The target is an HxlR-family transcriptional regulator from Actinomycetes. The site is a largely helical surface where small and hydrophobic side chains mix with a few charged ones, and the binder is a 63-residue, three-helix minibinder. All structures and binding effects described here are computed, with none measured in the laboratory.

Target sequence: MNKDGCEVFVSDCHVRAAVELINHTWDPVVVSALRMGPTRRSVLLGRISGASDKVLTESLRRLTSHGLVTRASSESRRDTALYELTALGASFASGPLAHLAEWAAEHQVELSSRQPPAGGGRTSEPA

Starting binder: LSQEMKTIIQIALPITVEDAIKAGASDKEVEEIRKLAKRTIKTGSKKNMERFFNLFKFYPRLQ

Backbone model:
């Protein structure tokens, strides 16, 4: 653990995984959707509004590679792919994501009132 | 509603559903929570967003 930026921040690989999660819009959505236990992929896709099949596949792959999600051990049933949170994923769902949702609920008026002045929607998006 | 707020509603929805179930909500009540969230995301209605977050805050979470 002496090669690089990952070591400078003490738990740098874990910090990177957390940052990557918030950099991908669907990743926290998927983590939260799995909070109640193992879930079939088709059910997960139906529960997440606006996610394409490809987007969900990419999100699940990232979450699995970061150790937040796992596919249930192989079963004889080929038509059943269950995804569930690891202990780390469950900790993230019940901690940071729950706190984010609570904070947003407390501040929803301020957050939903943020309209760009004069410029219309986000035509002045940070480009 | 911004896409960011719609994302947050989708993060909060499973939390609300879990909390409602733990509080004894019926399957129909859970379905109504999901419908409200979907309508809010689809229409962008701030009124429906407020209703959704009121449900989110209503159910106890300390589990």
């Amino acid at each position: 653990m002496n090669k690089d930026g990952c070591e400078v921040f003490v738990s740098d690989c874990h910090v990177r995984a957390a940052v990557e999660l918030i950099n991908h819009t669907w990743d926290p959505v998927v983590v939260s959707a799995l909070r109640m236990g193992p879930t079939r992929r088709s059910v997960l896709l139906g529960r997440i509004s606006g996610a394409s099949d490809k987007v969900l596949t990419e999100s699940l792959r990232r979450l699995t590679s970061h150790g937040l999600v796992t596919r249930a051990s192989s079963e004889s049933r080929r038509d059943t792919a269950l995804y569930e949170l690891t202990a780390l994923g469950a900790s993230f769902a019940s901690g940071p994501l729950a706190h984010l949702a609570e904070w947003a609920a407390e501040h929803q008026v301020e957050l939903s009132s943020r309209q760009p002045p004069a410029g219309g929607g986000r035509t002045s998006e940070p480009a | 509603l911004s896409q960011e707020m719609k994302t947050i509603i989708q993060i909060a929805l499973p939390i609300t559903v879990e909390d409602a179930i733990k509080a004894g909500a019926s399957d129909k009540e859970v379905e109504e929570i999901r419908k409200l969230a979907k309508r809010t995301i689809k229409t962008g209605s701030k009124k429906n967003m407020e209703r959704f977050f009121n449900l989110f805050k209503f159910y106890p979470r300390l589990q």

Binder helix 1 runs across the target's T25 to M36 stretch and also reaches S49, A98, A104 and L111. Helix 2 passes the target's R47, and helix 3 lies along target residues A101 to S112. Each variant is compared with the incumbent, the best design so far.

## Variant 1: T7P, P14F, I41Q

One would expect this variant to bind the target far more weakly than the incumbent. Binder P14 sits against the target's S32, A33 and R35, whereas the much larger F14 leaves R35 and reaches R47 and I48. P7 adds target W26 to the existing T25 contact, and Q41 gives up a faint touch on target S49.

The binder shifts, gaining contacts around target S49 and G50 but losing those with L111 and A104 and the hydrogen bond to S32. The bulky ring or the new proline in helix 1 could be responsible.

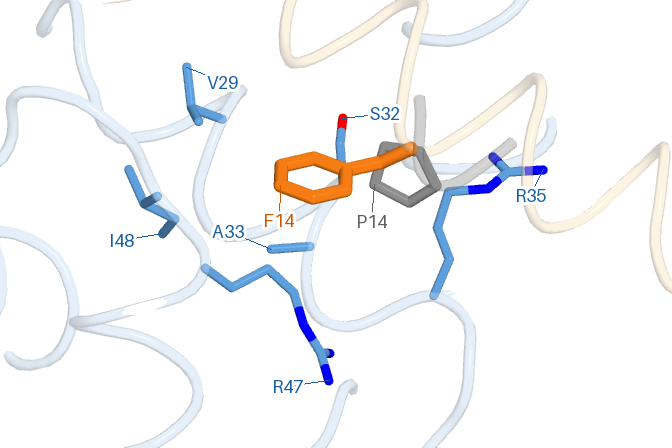
P14F near target S32, A33, R35, R47 and I48, with the old side chain in gray, the new one in orange and target residues in blue. In every panel, a dashed line is a polar contact in that particular model; the discussion ignores those that don't recur across predictions.

## Variant 2: I11L

Built from the incumbent, the I11L variant is predicted to be the weaker binder. I11 rests on the target's P28 and V29, and its backbone hydrogen-bonds to S32. Leucine keeps P28 and that bond but trades V29 for L97. The two side chains are isomers, so shape seems to matter here, with isoleucine's branch near the backbone fitting better.

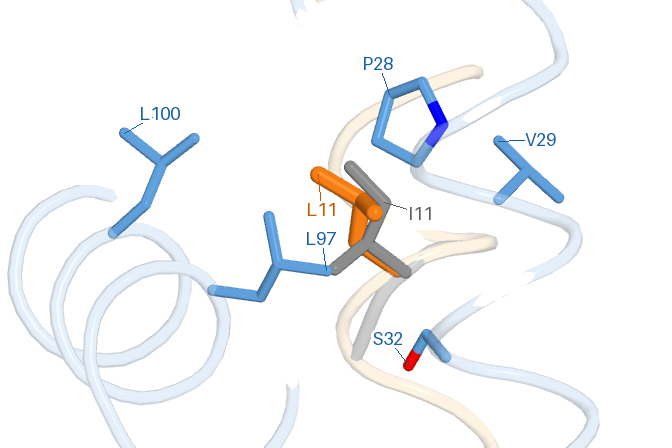
I11L beside target P28, V29, S32 and L97.

## Variant 3: E18D

Should E18D be made, predicted recognition of the target will stay about the same. Binder E18 forms a salt bridge with target R35 and lies against M36, and aspartate does both. The shorter acid evidently still reaches, but the incumbent keeps E18.

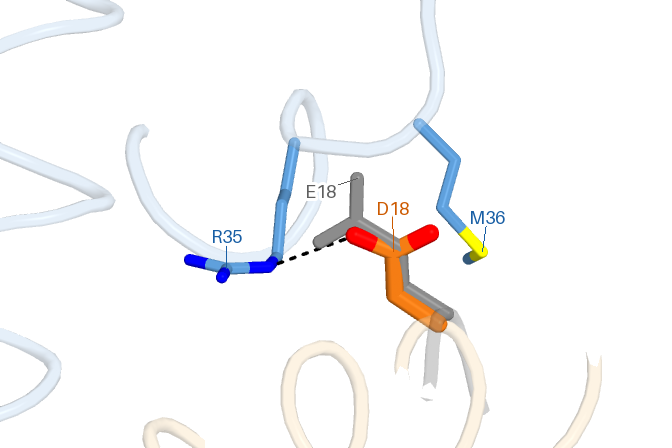
E18D with target R35 and M36.

## Variant 4: M5I, Q10S, K46E

Modeled engagement of the target wanes with these substitutions. M5's contact with target L111 fades with isoleucine. Serine at 10 keeps target V29 but loses glutamine's contact and backbone hydrogen bond with S49. E46 cannot donate the hydrogen bond that lysine makes to the backbone of target S112. Binder R61 also loses its salt bridge to target E102, so the blame cannot be assigned to any single change.

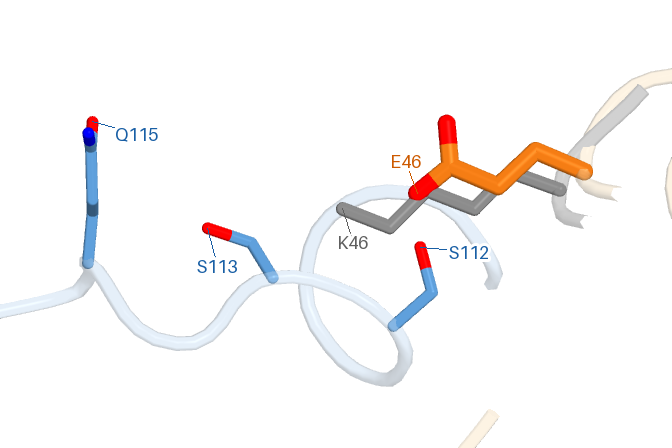
K46E near target S112, S113 and Q115.

## Variant 5: I11N

The modeling suggests that I11N greatly loosens binding relative to the incumbent. No reliable bound arrangement emerges, so the new contacts are unknown. Asparagine puts a polar amide where isoleucine covers the target's nonpolar P28 and V29, and burying it there is probably costly. Together with I11L, this points to a need for both hydrophobicity and a particular shape.

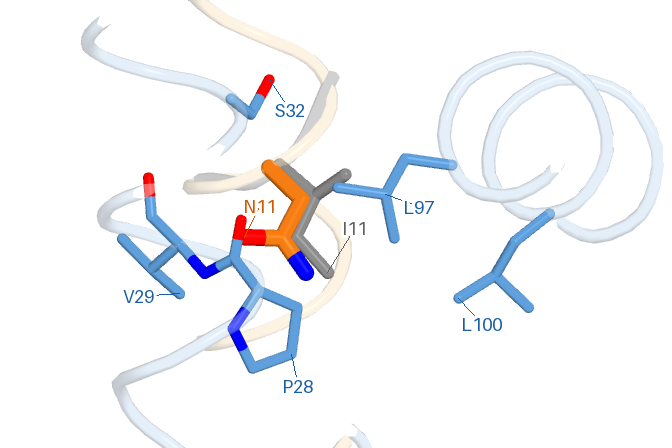
I11N laid onto the earlier design's pose, with target P28, V29, S32 and L97.

## Variant 6: I11P, A12L, V17I

Given these substitutions, the variant is expected to fall far short of the incumbent in binding. It cannot be placed on the target with confidence. Proline removes the sensitive isoleucine and may distort helix 1, while leucine adds bulk where A12 skims target A101. V17 only grazes target M36. Position 11 is the natural suspect, though it is not isolated here.

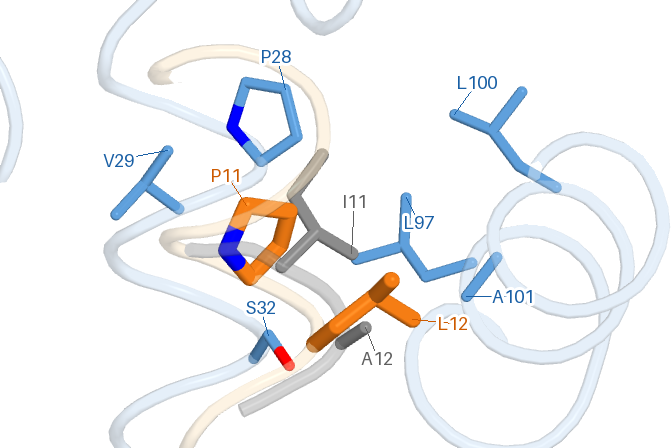
I11P and A12L laid onto the earlier design's pose, with target P28, V29, L97 and A101.

## Variant 7: E18V, E50A, F56L

One would expect this variant to hold the target more weakly than the incumbent. Valine at 18 keeps target M36 but cannot form the R35 salt bridge, and binder P14 loses R35 too. F56 spans the target's A101, E102 and A105, whereas leucine misses A105. Position 50 brushes target Q108 either way. The lost charge pair and reduced coverage are both plausible costs.

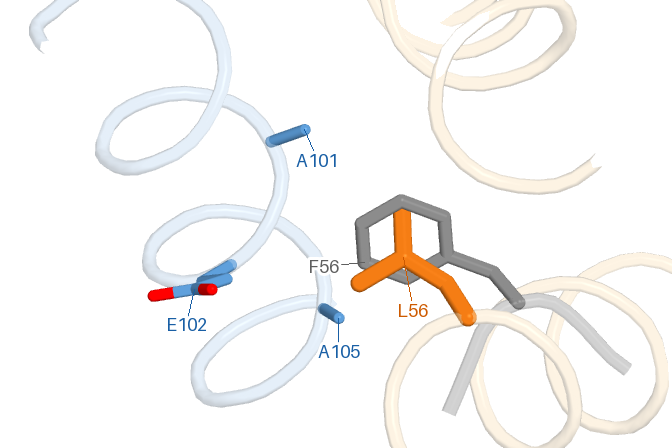
F56L against target A101, E102 and A105.

## Variant 8: Q10E

The Q10E variant, made from the incumbent, is computed to be the weaker binder. Glutamate retains glutamine's contacts with target V29 and S49, including the hydrogen bond to the S49 backbone, so the contacts do not explain the drop. One possibility is that a charge is harder to bury here than a neutral amide.

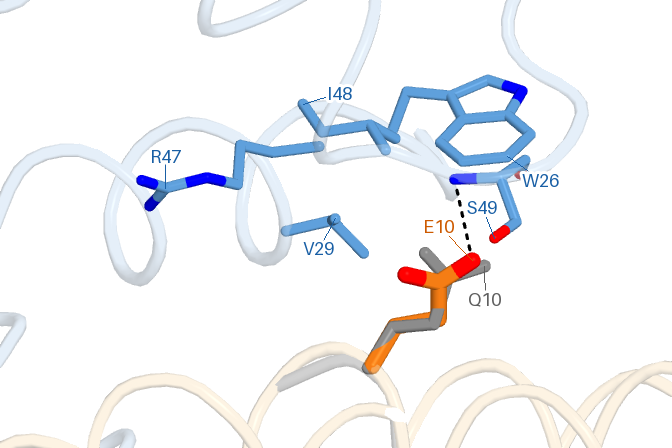
Q10E among target W26, V29, R47 and S49.

## Variant 9: R34W

With R34W, recognition of the target is predicted to continue essentially unaltered. Binder R34 lies against target R47 despite their like charges. Tryptophan keeps the contact and removes the repulsion, which suggests that the repulsion costs little. R34 stays.

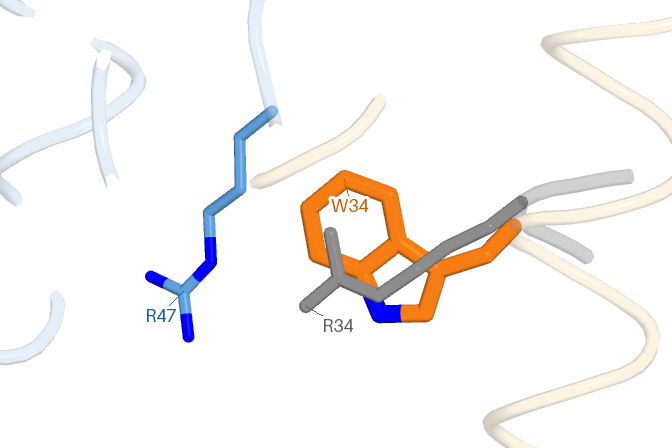
R34W next to target R47.

## Variant 10: I15Y, K46Y, F56K

Predicted engagement of the target falls sharply for this variant. The model finds no convincing complex. I15 normally fits between target R35 and A98, where tyrosine may be too large. Lysine at 56 removes the ring covering target A101 and A105, and tyrosine at 46 replaces the lysine bonded to target S112. Any of these could contribute.

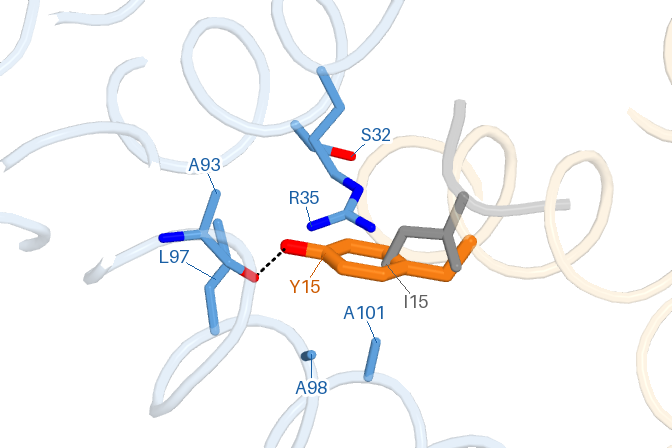
I15Y with target S32, R35, L97 and A98.

## Variant 11: L1F, I15L, F56S

The modeled complex suggests that these substitutions loosen binding a great deal. L15 keeps isoleucine's contacts with target R35 and A98, and F1 loses only a glancing touch on target S112. Serine at 56, however, no longer holds the target at all, and binder R61's salt bridge to target E102 disappears. Losing the ring is the likeliest cause, though it is not tested alone.

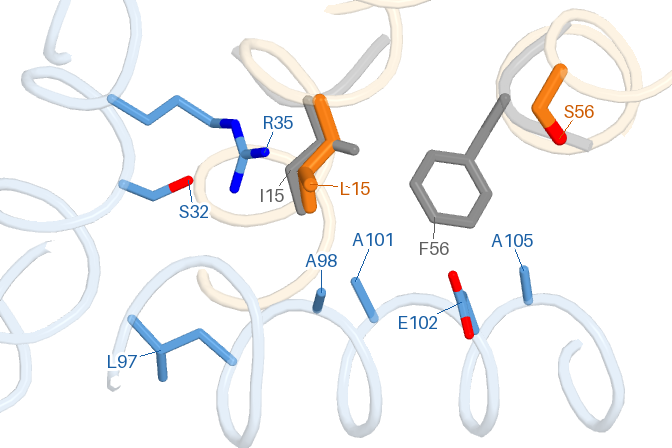
I15L and F56S with target R35, A98, A101, E102 and A105.

## Variant 12: K46T

Given K46T, the variant is expected to roughly equal the incumbent in binding. Threonine loses the hydrogen bond to the backbone of target S112 and hardly reaches that residue. The bond therefore seems dispensable, hinting that variant 4's drop has other sources. The incumbent retains K46.

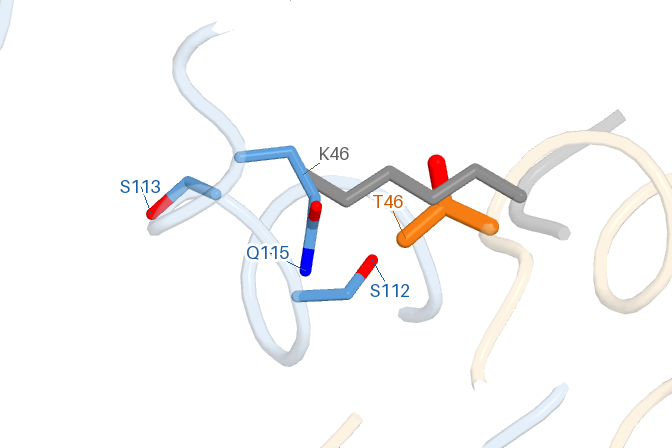
K46T near target S112, S113 and Q115.

## Variant 13: M5S, R34Y, E50S

One would expect much weaker binding from this variant than from the incumbent. It has no dependable placement on the target. Position 34 has already accepted an aromatic, and E50 is marginal to target Q108, so suspicion falls on losing M5's hydrophobic contact with target L111. Serines could also destabilize the binder's helices.

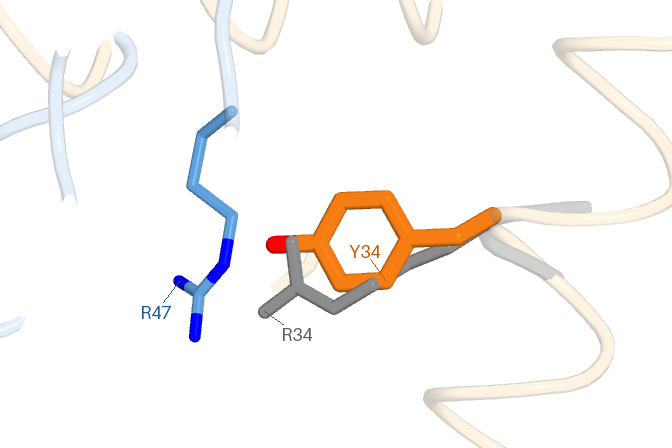
R34Y laid onto the earlier design's pose, with target R47.

## Variant 14: E4M, F56Y, F58Y

Built from the incumbent, this variant is predicted to be the stronger binder. Y56 keeps phenylalanine's coverage of target A101, E102 and A105 and adds hydrogen bonds to E102, at both its backbone and its side chain. M4 comes within grazing distance of target L111, while position 58 stays clear of the target.

Elsewhere, binder I11 gains target L97 and binder K57 hydrogen-bonds to the backbone of target A105, although R61's salt bridge is lost. Tyrosine at 56 is the most plausible source of the gain, but it is not isolated. All three substitutions are carried forward in the new incumbent.

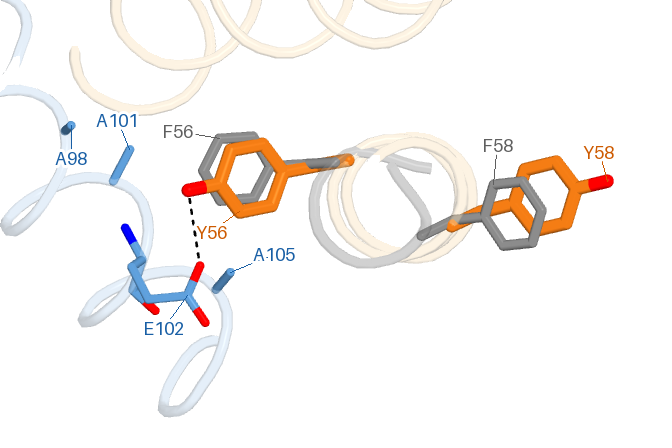
F56Y and F58Y, with target A98, A101, E102 and A105.

## Variant 15: I8L

Should I8L be made, predicted recognition of the target will deteriorate. Leucine keeps I8's contact with target A104 and adds L100, and binder F53 gains A104 as well. The extra contacts do not account for a decline. As at position 11, isoleucine's shape may simply fit better.

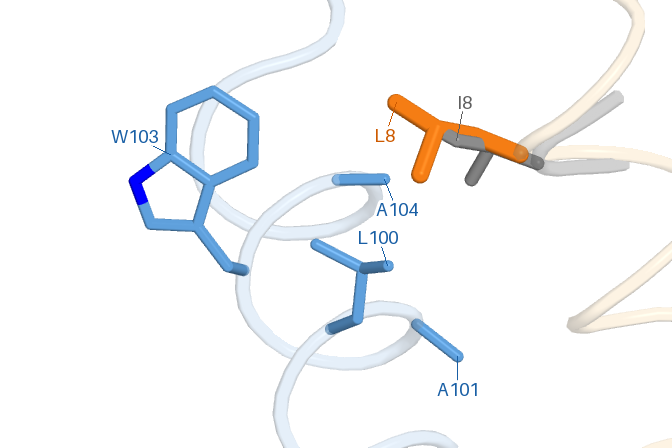
I8L beside target L100, A101, W103 and A104.

## Variant 16: P60K

Computed engagement of the target intensifies with P60K. Proline makes no lasting contact here, and lysine only just reaches target E102. A positive charge near that acid may help, as may removing a proline from helix 3, but so light a contact settles neither. P60K joins the incumbent.

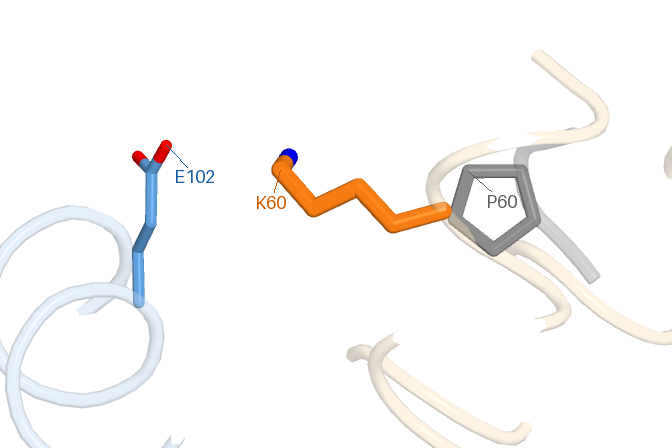
P60K near target E102.

## Variant 17: Q10K, K46A, F53Y

The modeled complex suggests that this combination loosens binding relative to the incumbent. K10 keeps target V29 and the S49 backbone hydrogen bond, but its other contact moves from S49 to W26. A46 loses the bond to target S112. Y53 adds target A104 to phenylalanine's A105 and Q108, while binder I8 loses A104. Charge at position 10 is a candidate cause, as with Q10E.

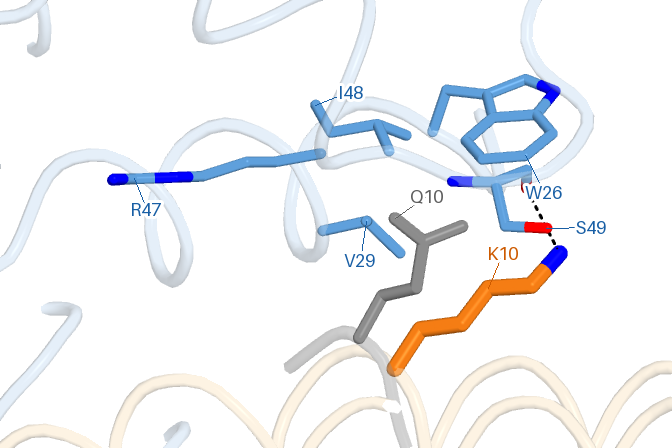
Q10K among target W26, V29, R47 and S49.

## Variant 18: F53Y

Given F53Y alone, the variant is expected to bind about as well as the incumbent. Tyrosine again picks up target A104 as binder I8 loses it, apparently an even trade, and F53 stays. Since K46T is also tolerated, Q10K becomes the leading suspect in variant 17.

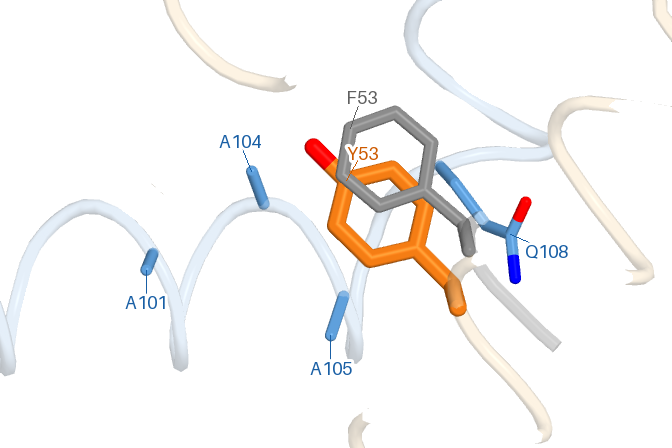
F53Y against target A104, A105 and Q108.

## Variant 19: M5F, R34K, K46Q

One would expect this variant to bind less tightly than the incumbent. F5 keeps methionine's contact with target L111, K34 falls away from target R47, and Q46 loses the hydrogen bond to target S112. The lost R47 contact, which the tolerated tryptophan preserves, or a poorer fit of the rigid ring at 5 might explain it.

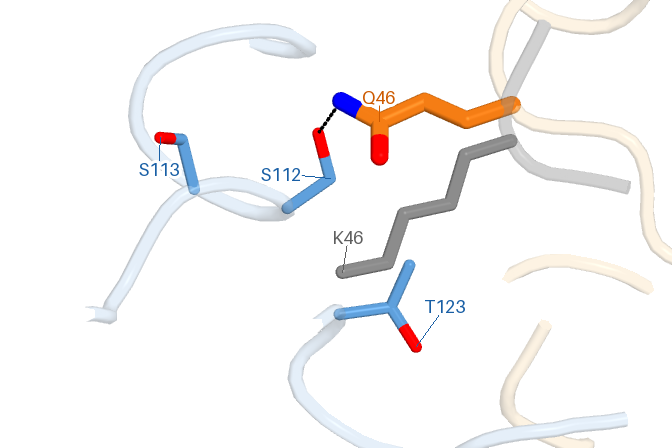
K46Q near target S112, S113 and T123.

## The resulting design

The best design overall is variant 16, which carries E4M, F56Y, F58Y and P60K. It has a confidently modeled interface and is predicted to bind far better than the starting binder.

Final binder: LSQMMKTIIQIALPITVEDAIKAGASDKEVEEIRKLAKRTIKTGSKKNMERFFNLYKYYKRLQ

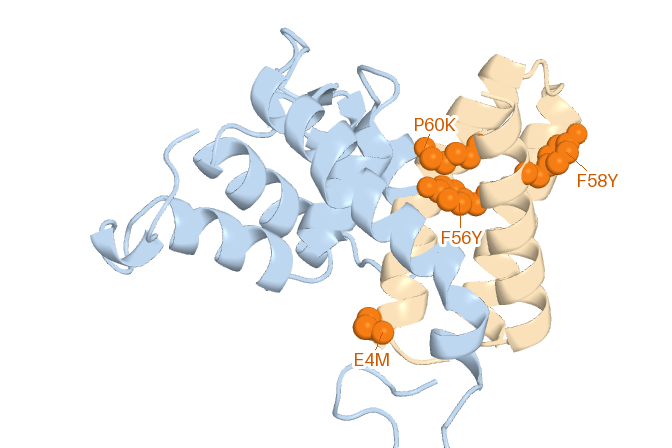
The whole final complex, with the target in pale blue, the binder in pale orange and side chains that differ from the start as orange spheres.

## What this target wants

On helix 1, the predictions favor isoleucine at 11 against target P28 and V29, isoleucine at 8 against A104, and neutral glutamine at 10 bonded to the S49 backbone. An acid of either length at 18 pairs with target R35. Less directly, they support keeping M5 against target L111, compact P14 over S32 and A33, and an aliphatic residue at 15 between R35 and A98.

On helix 3, they favor aromatic rings over the target's alanines: phenylalanine or tyrosine at 53, and probably tyrosine at 56, where it can also hydrogen-bond to target E102. Lysine is preferred to proline at 60. Binder positions 34 and 46 have some latitude, accepting tryptophan and threonine respectively.

The predictions argue against leucine at 8 or 11, a polar residue at 11 and charge at 10. From combined substitutions only, they also caution against new prolines in helix 1, bulky rings at 14 or 15, and giving up the ring at 56.